How does an antibody grip a surface that offers so few side chains in one place and such bulky ones next door? This site, on an archaeal PTS EIIB type-2 domain-containing protein, pairs a glycine-rich loop with a helix bearing both greasy and charged residues. Exposed backbone needs hydrogen-bond partners while hydrophobic groups need shelter from water, and here the two sit side by side.

The target sequence: MAYRILIVTGVGTGGWTSKIAADRVQEELRKRGFEVETKTCMVADLKILLKSWKPDVLISLIGEPTDLQVPEEIPIFNGICLISGVGMEPLLNDIIKILKKKTA

The starting antibody Fv: VH: QVQLVQSGAEVKKPGASVKVSCKASGYTFTEYIMHWVRQAPGQGLEWMGYILIRFGFTKYNEKFRGKATMTSDTSASTAYMELSSLRSDDTAVYYCARIPLDRYYMDYWGQGTTVTVSS VL: DIVMTQSPSTLSASVGDRVTITCKASQDIKNELAWYQQKPGKAPKLLISDATTLQSGVPSRFSGSGSGTEFTLTISSLQPDDFATYFCQQYYTSSATFGQGTKLEIK

HC and LC mark the antibody's heavy and light chains, each numbered sequentially, and residues without a chain label belong to the target. Every structure and binding outcome here comes from computational prediction, not measurement.

Q: Trial 1 puts aspartate in place of HC Ile33 and valine in place of HC Phe57. What happens?

A: Predicted affinity falls sharply, so the starting antibody remains the working design. HC Ile33, in CDR-H1, rests against Trp16 and Ile20, while HC Phe57, in CDR-H2, lies against Arg24. The variant cannot be placed reliably on the target, leaving no new contacts to explain the loss.

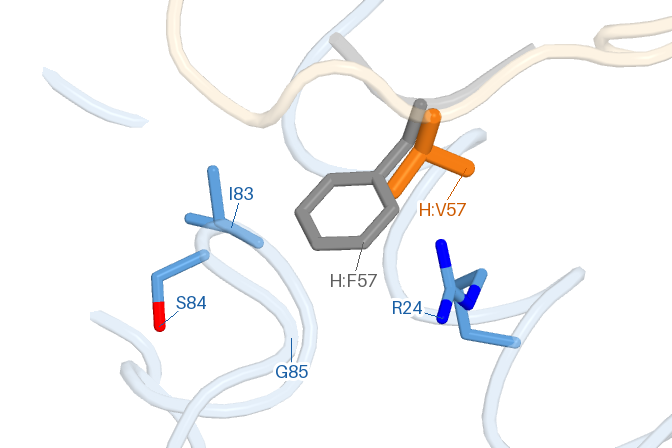
Valine in place of HC Phe57, overlaid on the earlier pose near Arg24, Ile83 and Ser84, with the old side chain gray, the new one orange and target residues blue. Each close-up shows one of several predicted models, with close polar atoms joined by dashes; a bond that most other predictions lack is treated as absent in the text.

Q: What comes of tyrosine in place of HC Phe55 and threonine in place of HC Arg103 in trial 2?

A: The modelled interaction gets weaker. HC Phe55 normally meets Ile83 and Ser84, and HC Arg103, in CDR-H3, shares a backbone hydrogen bond with Trp16. An added hydroxyl may sit poorly beside greasy Ile83, but the new arrangement is uncertain and either replacement could be responsible.

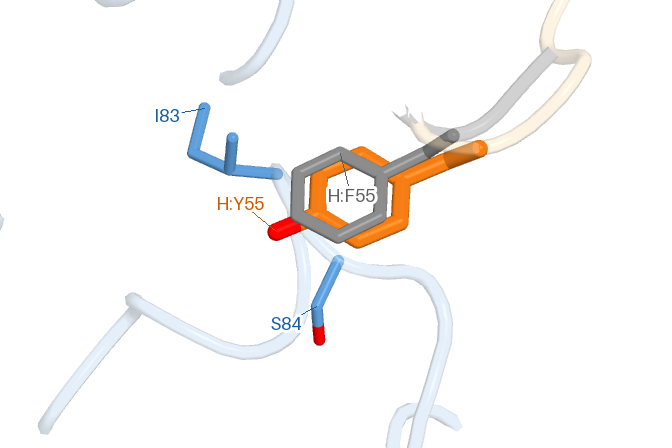
Tyrosine in place of HC Phe55, beside Ile83 and Ser84.

Q: Trial 3 combines asparagine in place of HC Glu31, valine in place of HC Phe57 and aspartate in place of HC Leu101. How does it fare?

A: It is predicted to bind worse. In the working design, HC Glu31 has no steady partner, HC Phe57 meets Arg24, and HC Leu101 bonds to Trp16 backbone to backbone. A carboxylate at HC 101 may be costly to pull out of water, though no dependable structure confirms this.

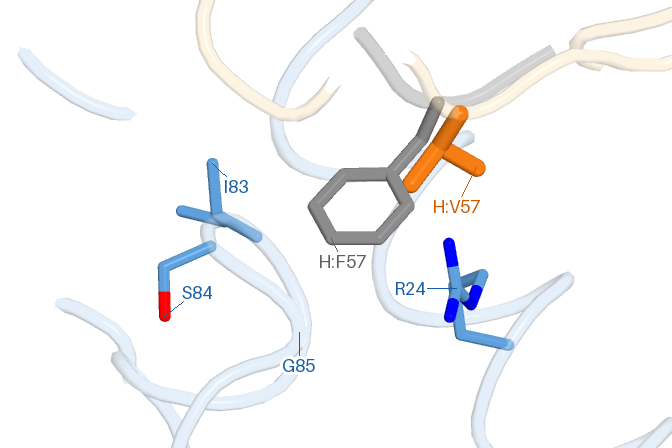
Valine in place of HC Phe57, overlaid on the earlier pose near Arg24, Ile83 and Ser84.

Q: And trial 4, with tyrosine in place of HC Leu101 and serine in place of HC Arg103?

A: Predicted affinity is about the same, and the working design stays. Both CDR-H3 positions keep their hydrogen bonds to Trp16, probably because those bonds use main-chain atoms. Elsewhere, gains and losses may cancel: HC Lys59 picks up a salt bridge to Glu27, for example, while HC Tyr50 slips off Trp16.

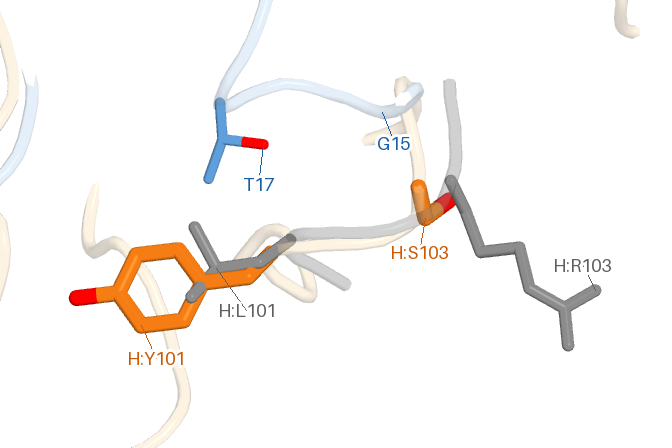
Tyrosine in place of HC Leu101 and serine in place of HC Arg103, with Gly15 and Thr17.

Q: Trial 5 pairs aspartate in place of HC Ile33 with leucine in place of HC Phe55. What is the effect?

A: The predicted effect is positive, and both replacements enter the working design. HC 33 trades hydrophobic contact with Trp16 and Ile20 for a hydrogen bond to the Trp16 backbone. Backbone amides at the start of a helix often lack partners, which may make a carboxylate welcome here. HC Leu55 only grazes Ile83, where phenylalanine met both Ile83 and Ser84.

The antibody also shifts, bringing HC Glu31 to Val11 and Gly12, bonding HC Tyr50 to Thr17 and moving HC Phe57 off Arg24. Neither replacement can claim the gain alone.

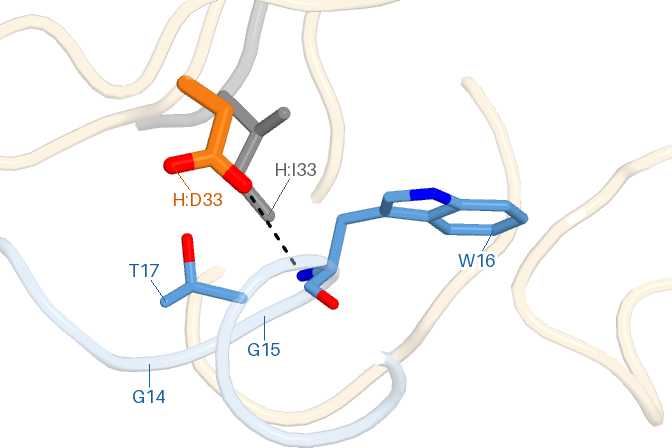
Aspartate in place of HC Ile33 near Gly15, Trp16 and Thr17, with the old binder overlaid on the new pose.

Q: What follows in trial 6 from asparagine in place of HC Glu31, phenylalanine in place of HC Leu55 and valine in place of HC Phe57?

A: Predicted affinity rises greatly, and all three are carried forward. The restored ring at HC 55 reaches Thr13, Thr17 and Ile83, apparently filling space that leucine leaves open. HC Val57 keeps contact with Ser84 but gives up Ile83, and HC Asn31 stays against Val11 without the backbone bond to Gly12. HC Asp33 now lies against Trp16 and bonds to the Thr17 backbone.

This design differs from the much weaker variant of trial 1 only at HC 31. In this setting, then, asparagine is strongly favored over glutamate, although its modest contact does not explain why.

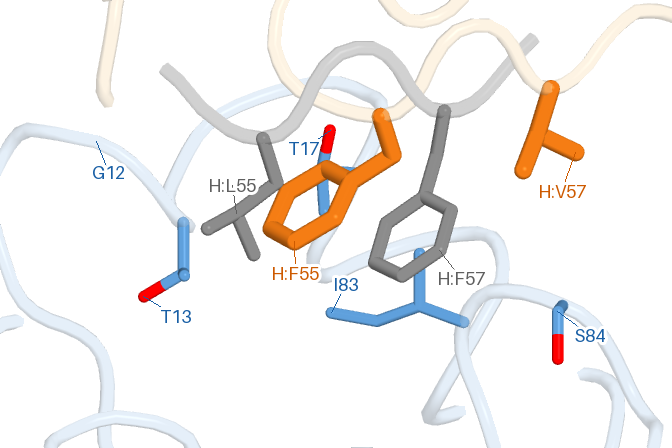
Phenylalanine in place of HC Leu55 and valine in place of HC Phe57, with Thr13, Thr17, Ile83 and Ser84.

Q: Trial 7 brings alanine in place of HC Leu52, glutamine in place of HC Arg54 and tyrosine in place of HC Leu101. Where does that lead?

A: The modelled interaction gets much weaker. HC Leu52 covers Trp16, Thr17 and Ile20, whereas alanine scarcely reaches Thr17. Glutamine stays against Gly12 but lacks arginine's hydrogen bond to its backbone. Tyrosine keeps leucine's contacts with Val11 and Gly15 and adds Met42, so the losses in CDR-H2 seem the likelier cause.

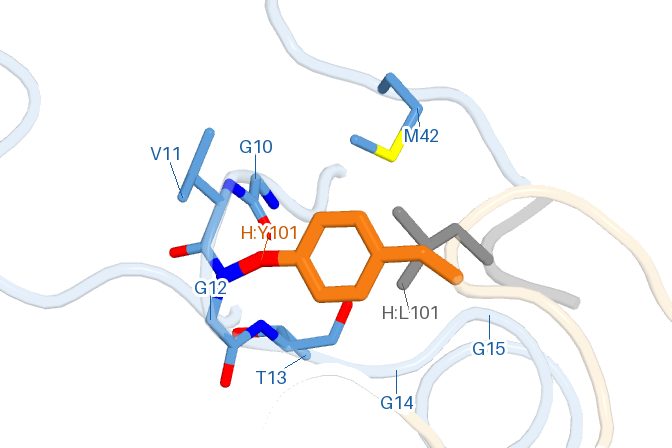
Tyrosine in place of HC Leu101, with Val11, Gly15 and Met42.

Q: How about histidine in place of HC Arg54 and serine in place of HC Arg103, in trial 8?

A: Predicted affinity falls. Histidine loses the hydrogen bond to Gly12 and hardly reaches that residue, while HC 103 skims Gly15 with either side chain. This suggests that arginine's length and hydrogen-bond donors are useful at HC 54, facing the loop's bare backbone.

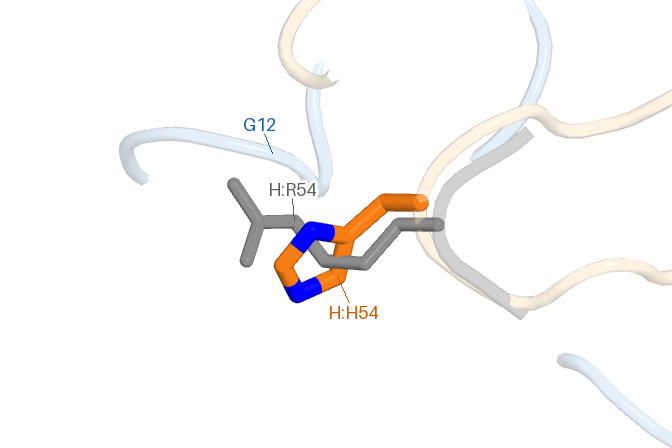
Histidine in place of HC Arg54, next to Gly12.

Q: Trial 9 has isoleucine in place of HC Phe55, phenylalanine in place of HC Val57 and tryptophan in place of HC Ile99. What results?

A: The variant is predicted to bind far worse. The replacements alter the ring against Thr13, Thr17 and Ile83, the valine against Ser84 and the isoleucine against Trp16. Tryptophan may crowd Trp16, and isoleucine may cover less than the ring does, but without a trustworthy pose both ideas are conjecture.

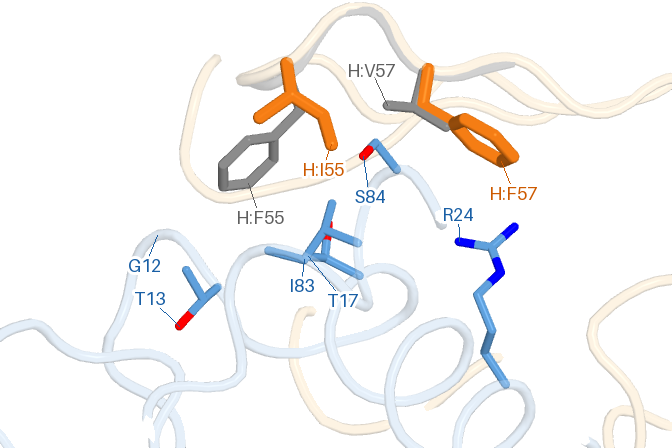
Isoleucine in place of HC Phe55 and phenylalanine in place of HC Val57, overlaid on the earlier pose near Thr13, Thr17, Ile83 and Ser84.

Q: In trial 10, what does arginine do in place of both HC Asp33 and HC Leu52?

A: The predicted effect is strongly negative. HC Asp33 hydrogen-bonds to the backbone and side chain of Thr17, and HC Leu52 covers Trp16, Thr17 and Ile20. No clear placement emerges for the variant, but two long, positive side chains plausibly fit this snug spot poorly in both size and charge.

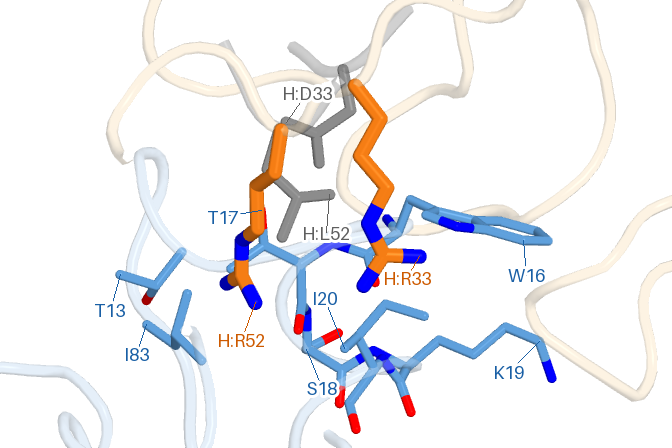
Arginine in place of HC Asp33 and HC Leu52, overlaid on the earlier pose near Trp16, Thr17 and Ile20.

Q: Trial 11 uses arginine in place of HC Tyr50 and asparagine in place of HC Arg103. How does it compare?

A: Predicted affinity falls steeply. The HC Tyr50 ring lies against Trp16 and Ile20, whereas HC Arg103 merely brushes Gly15. The new contacts are unresolved, but swapping an aromatic face for a charge on that hydrophobic patch is the more probable problem.

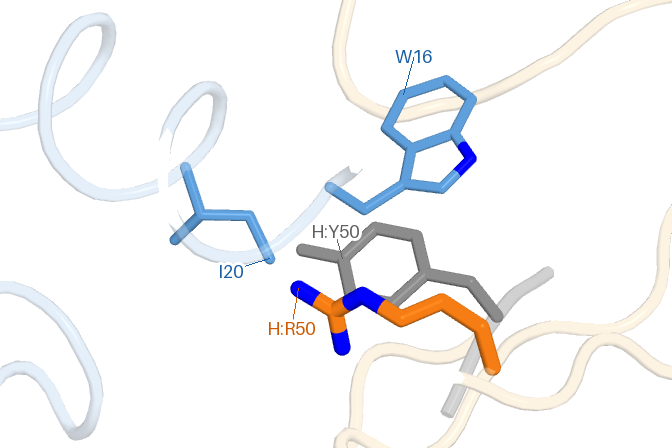
Arginine in place of HC Tyr50, with Trp16 and Ile20.

Q: What about trial 12, with aspartate in place of HC Tyr50 and threonine in place of LC Ser94?

A: This pair is predicted to bind much worse, and its position on the target is unclear. LC Ser94, in CDR-L3, makes only glancing contact with Trp16, Lys19, Ile20 and Asp23, and threonine adds just a methyl group. Aspartate is the more drastic change, and probably leaves Trp16 and Ile20 without the cover that tyrosine gives.

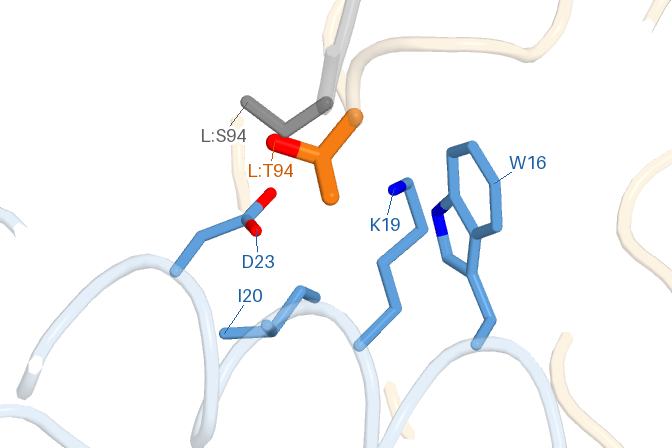
Threonine in place of LC Ser94, with Trp16, Lys19, Ile20 and Asp23.

Q: Trial 13 puts methionine in place of HC Tyr50 and lysine in place of LC Ser94. What changes?

A: The modelled interaction becomes far weaker, with no settled pose to inspect. Methionine is hydrophobic but may be a poor substitute for a flat ring against Trp16 and Ile20. Lysine, much longer than serine, could also crowd the helix or repel Lys19.

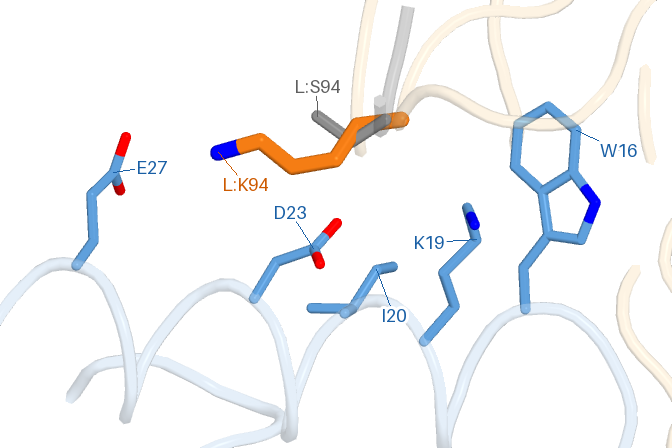
Lysine in place of LC Ser94, with Trp16, Lys19, Ile20, Asp23 and Glu27.

Q: How does trial 14 turn out, with leucine in place of HC Ile99 and arginine in place of HC Leu101?

A: There is a large fall in predicted affinity. HC Ile99 sits against Trp16, while HC Leu101 touches Val11 and shares a backbone bond with Gly15. Altered branching beside Trp16 or a charge beside Val11 could unsettle CDR-H3, but the variant's structure is too uncertain to say which.

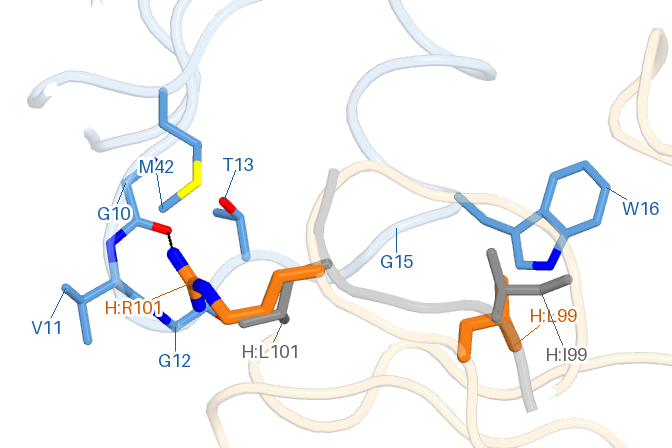
Leucine in place of HC Ile99 and arginine in place of HC Leu101, with Val11, Gly15, Trp16 and Met42.

Q: Trial 15 joins glycine in place of HC Arg103 with threonine in place of LC Ser94. What happens?

A: The modelled interaction gets stronger, and the working design takes both. Threonine settles against Ile20 and Asp23, which serine only skims, while glycine, like arginine, just brushes Gly15. The extra methyl may improve packing and glycine may relax the loop, though their shares cannot be separated. The result also points to HC Asp50 as the likely trouble in trial 12.

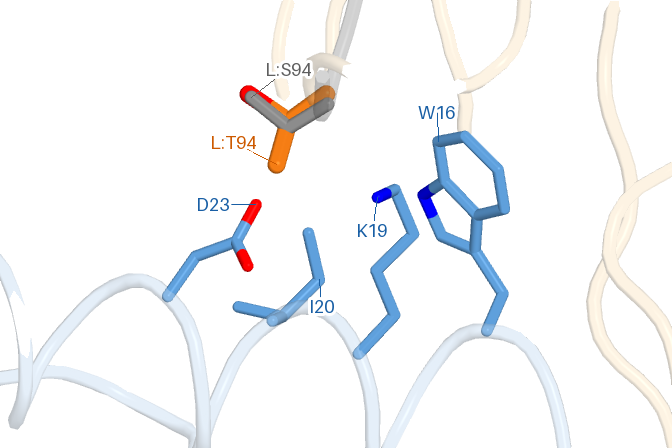
Threonine in place of LC Ser94, beside Trp16, Lys19, Ile20 and Asp23.

The design from trial 15 is the best overall and is predicted to bind far better than the start. It differs by HC Asn31, HC Asp33, HC Val57, HC Gly103 and LC Thr94.

Its sequence: VH: QVQLVQSGAEVKKPGASVKVSCKASGYTFTNYDMHWVRQAPGQGLEWMGYILIRFGVTKYNEKFRGKATMTSDTSASTAYMELSSLRSDDTAVYYCARIPLDGYYMDYWGQGTTVTVSS VL: DIVMTQSPSTLSASVGDRVTITCKASQDIKNELAWYQQKPGKAPKLLISDATTLQSGVPSRFSGSGSGTEFTLTISSLQPDDFATYFCQQYYTTSATFGQGTKLEIK

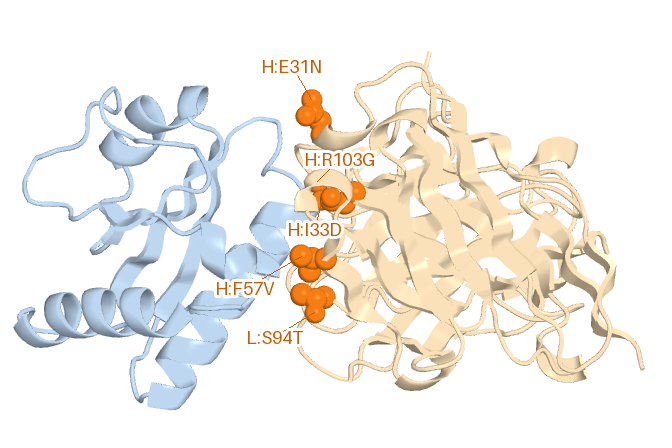
The whole final complex, with the target pale blue, the binder pale orange and side chains that differ from the start as orange spheres.

The predictions favor a binder that surrounds Trp16 and Ile20 with aromatic and aliphatic side chains. HC Tyr50 and HC Leu52 meet both, and HC His35, HC Ile99, HC Tyr104 and LC Tyr91 close around the tryptophan. At the flanks, they favor phenylalanine at HC 55 across Thr13, Thr17 and Ile83, with compact residues at HC 57 and LC 94.

The favored polar contacts rely heavily on backbone. A short carboxylate at HC 33 bonds to Thr17, the HC 101 main chain pairs with Gly15, and the backbones of LC Tyr91 and LC Tyr92 hold Lys19. Along the loop, the preference is for neutral asparagine at HC 31 and long arginine at HC 54, while HC 103 needs no side chain.

The same predictions argue against charge at HC 50, HC 52 or HC 101, shorter residues at HC 52 or HC 54, and reshaping HC Ile99, though each warning comes from combined replacements. They also favor judging positions together: HC Asp33 and HC Val57 give a much weaker modelled interaction alongside HC Glu31, and a much stronger one alongside HC Asn31.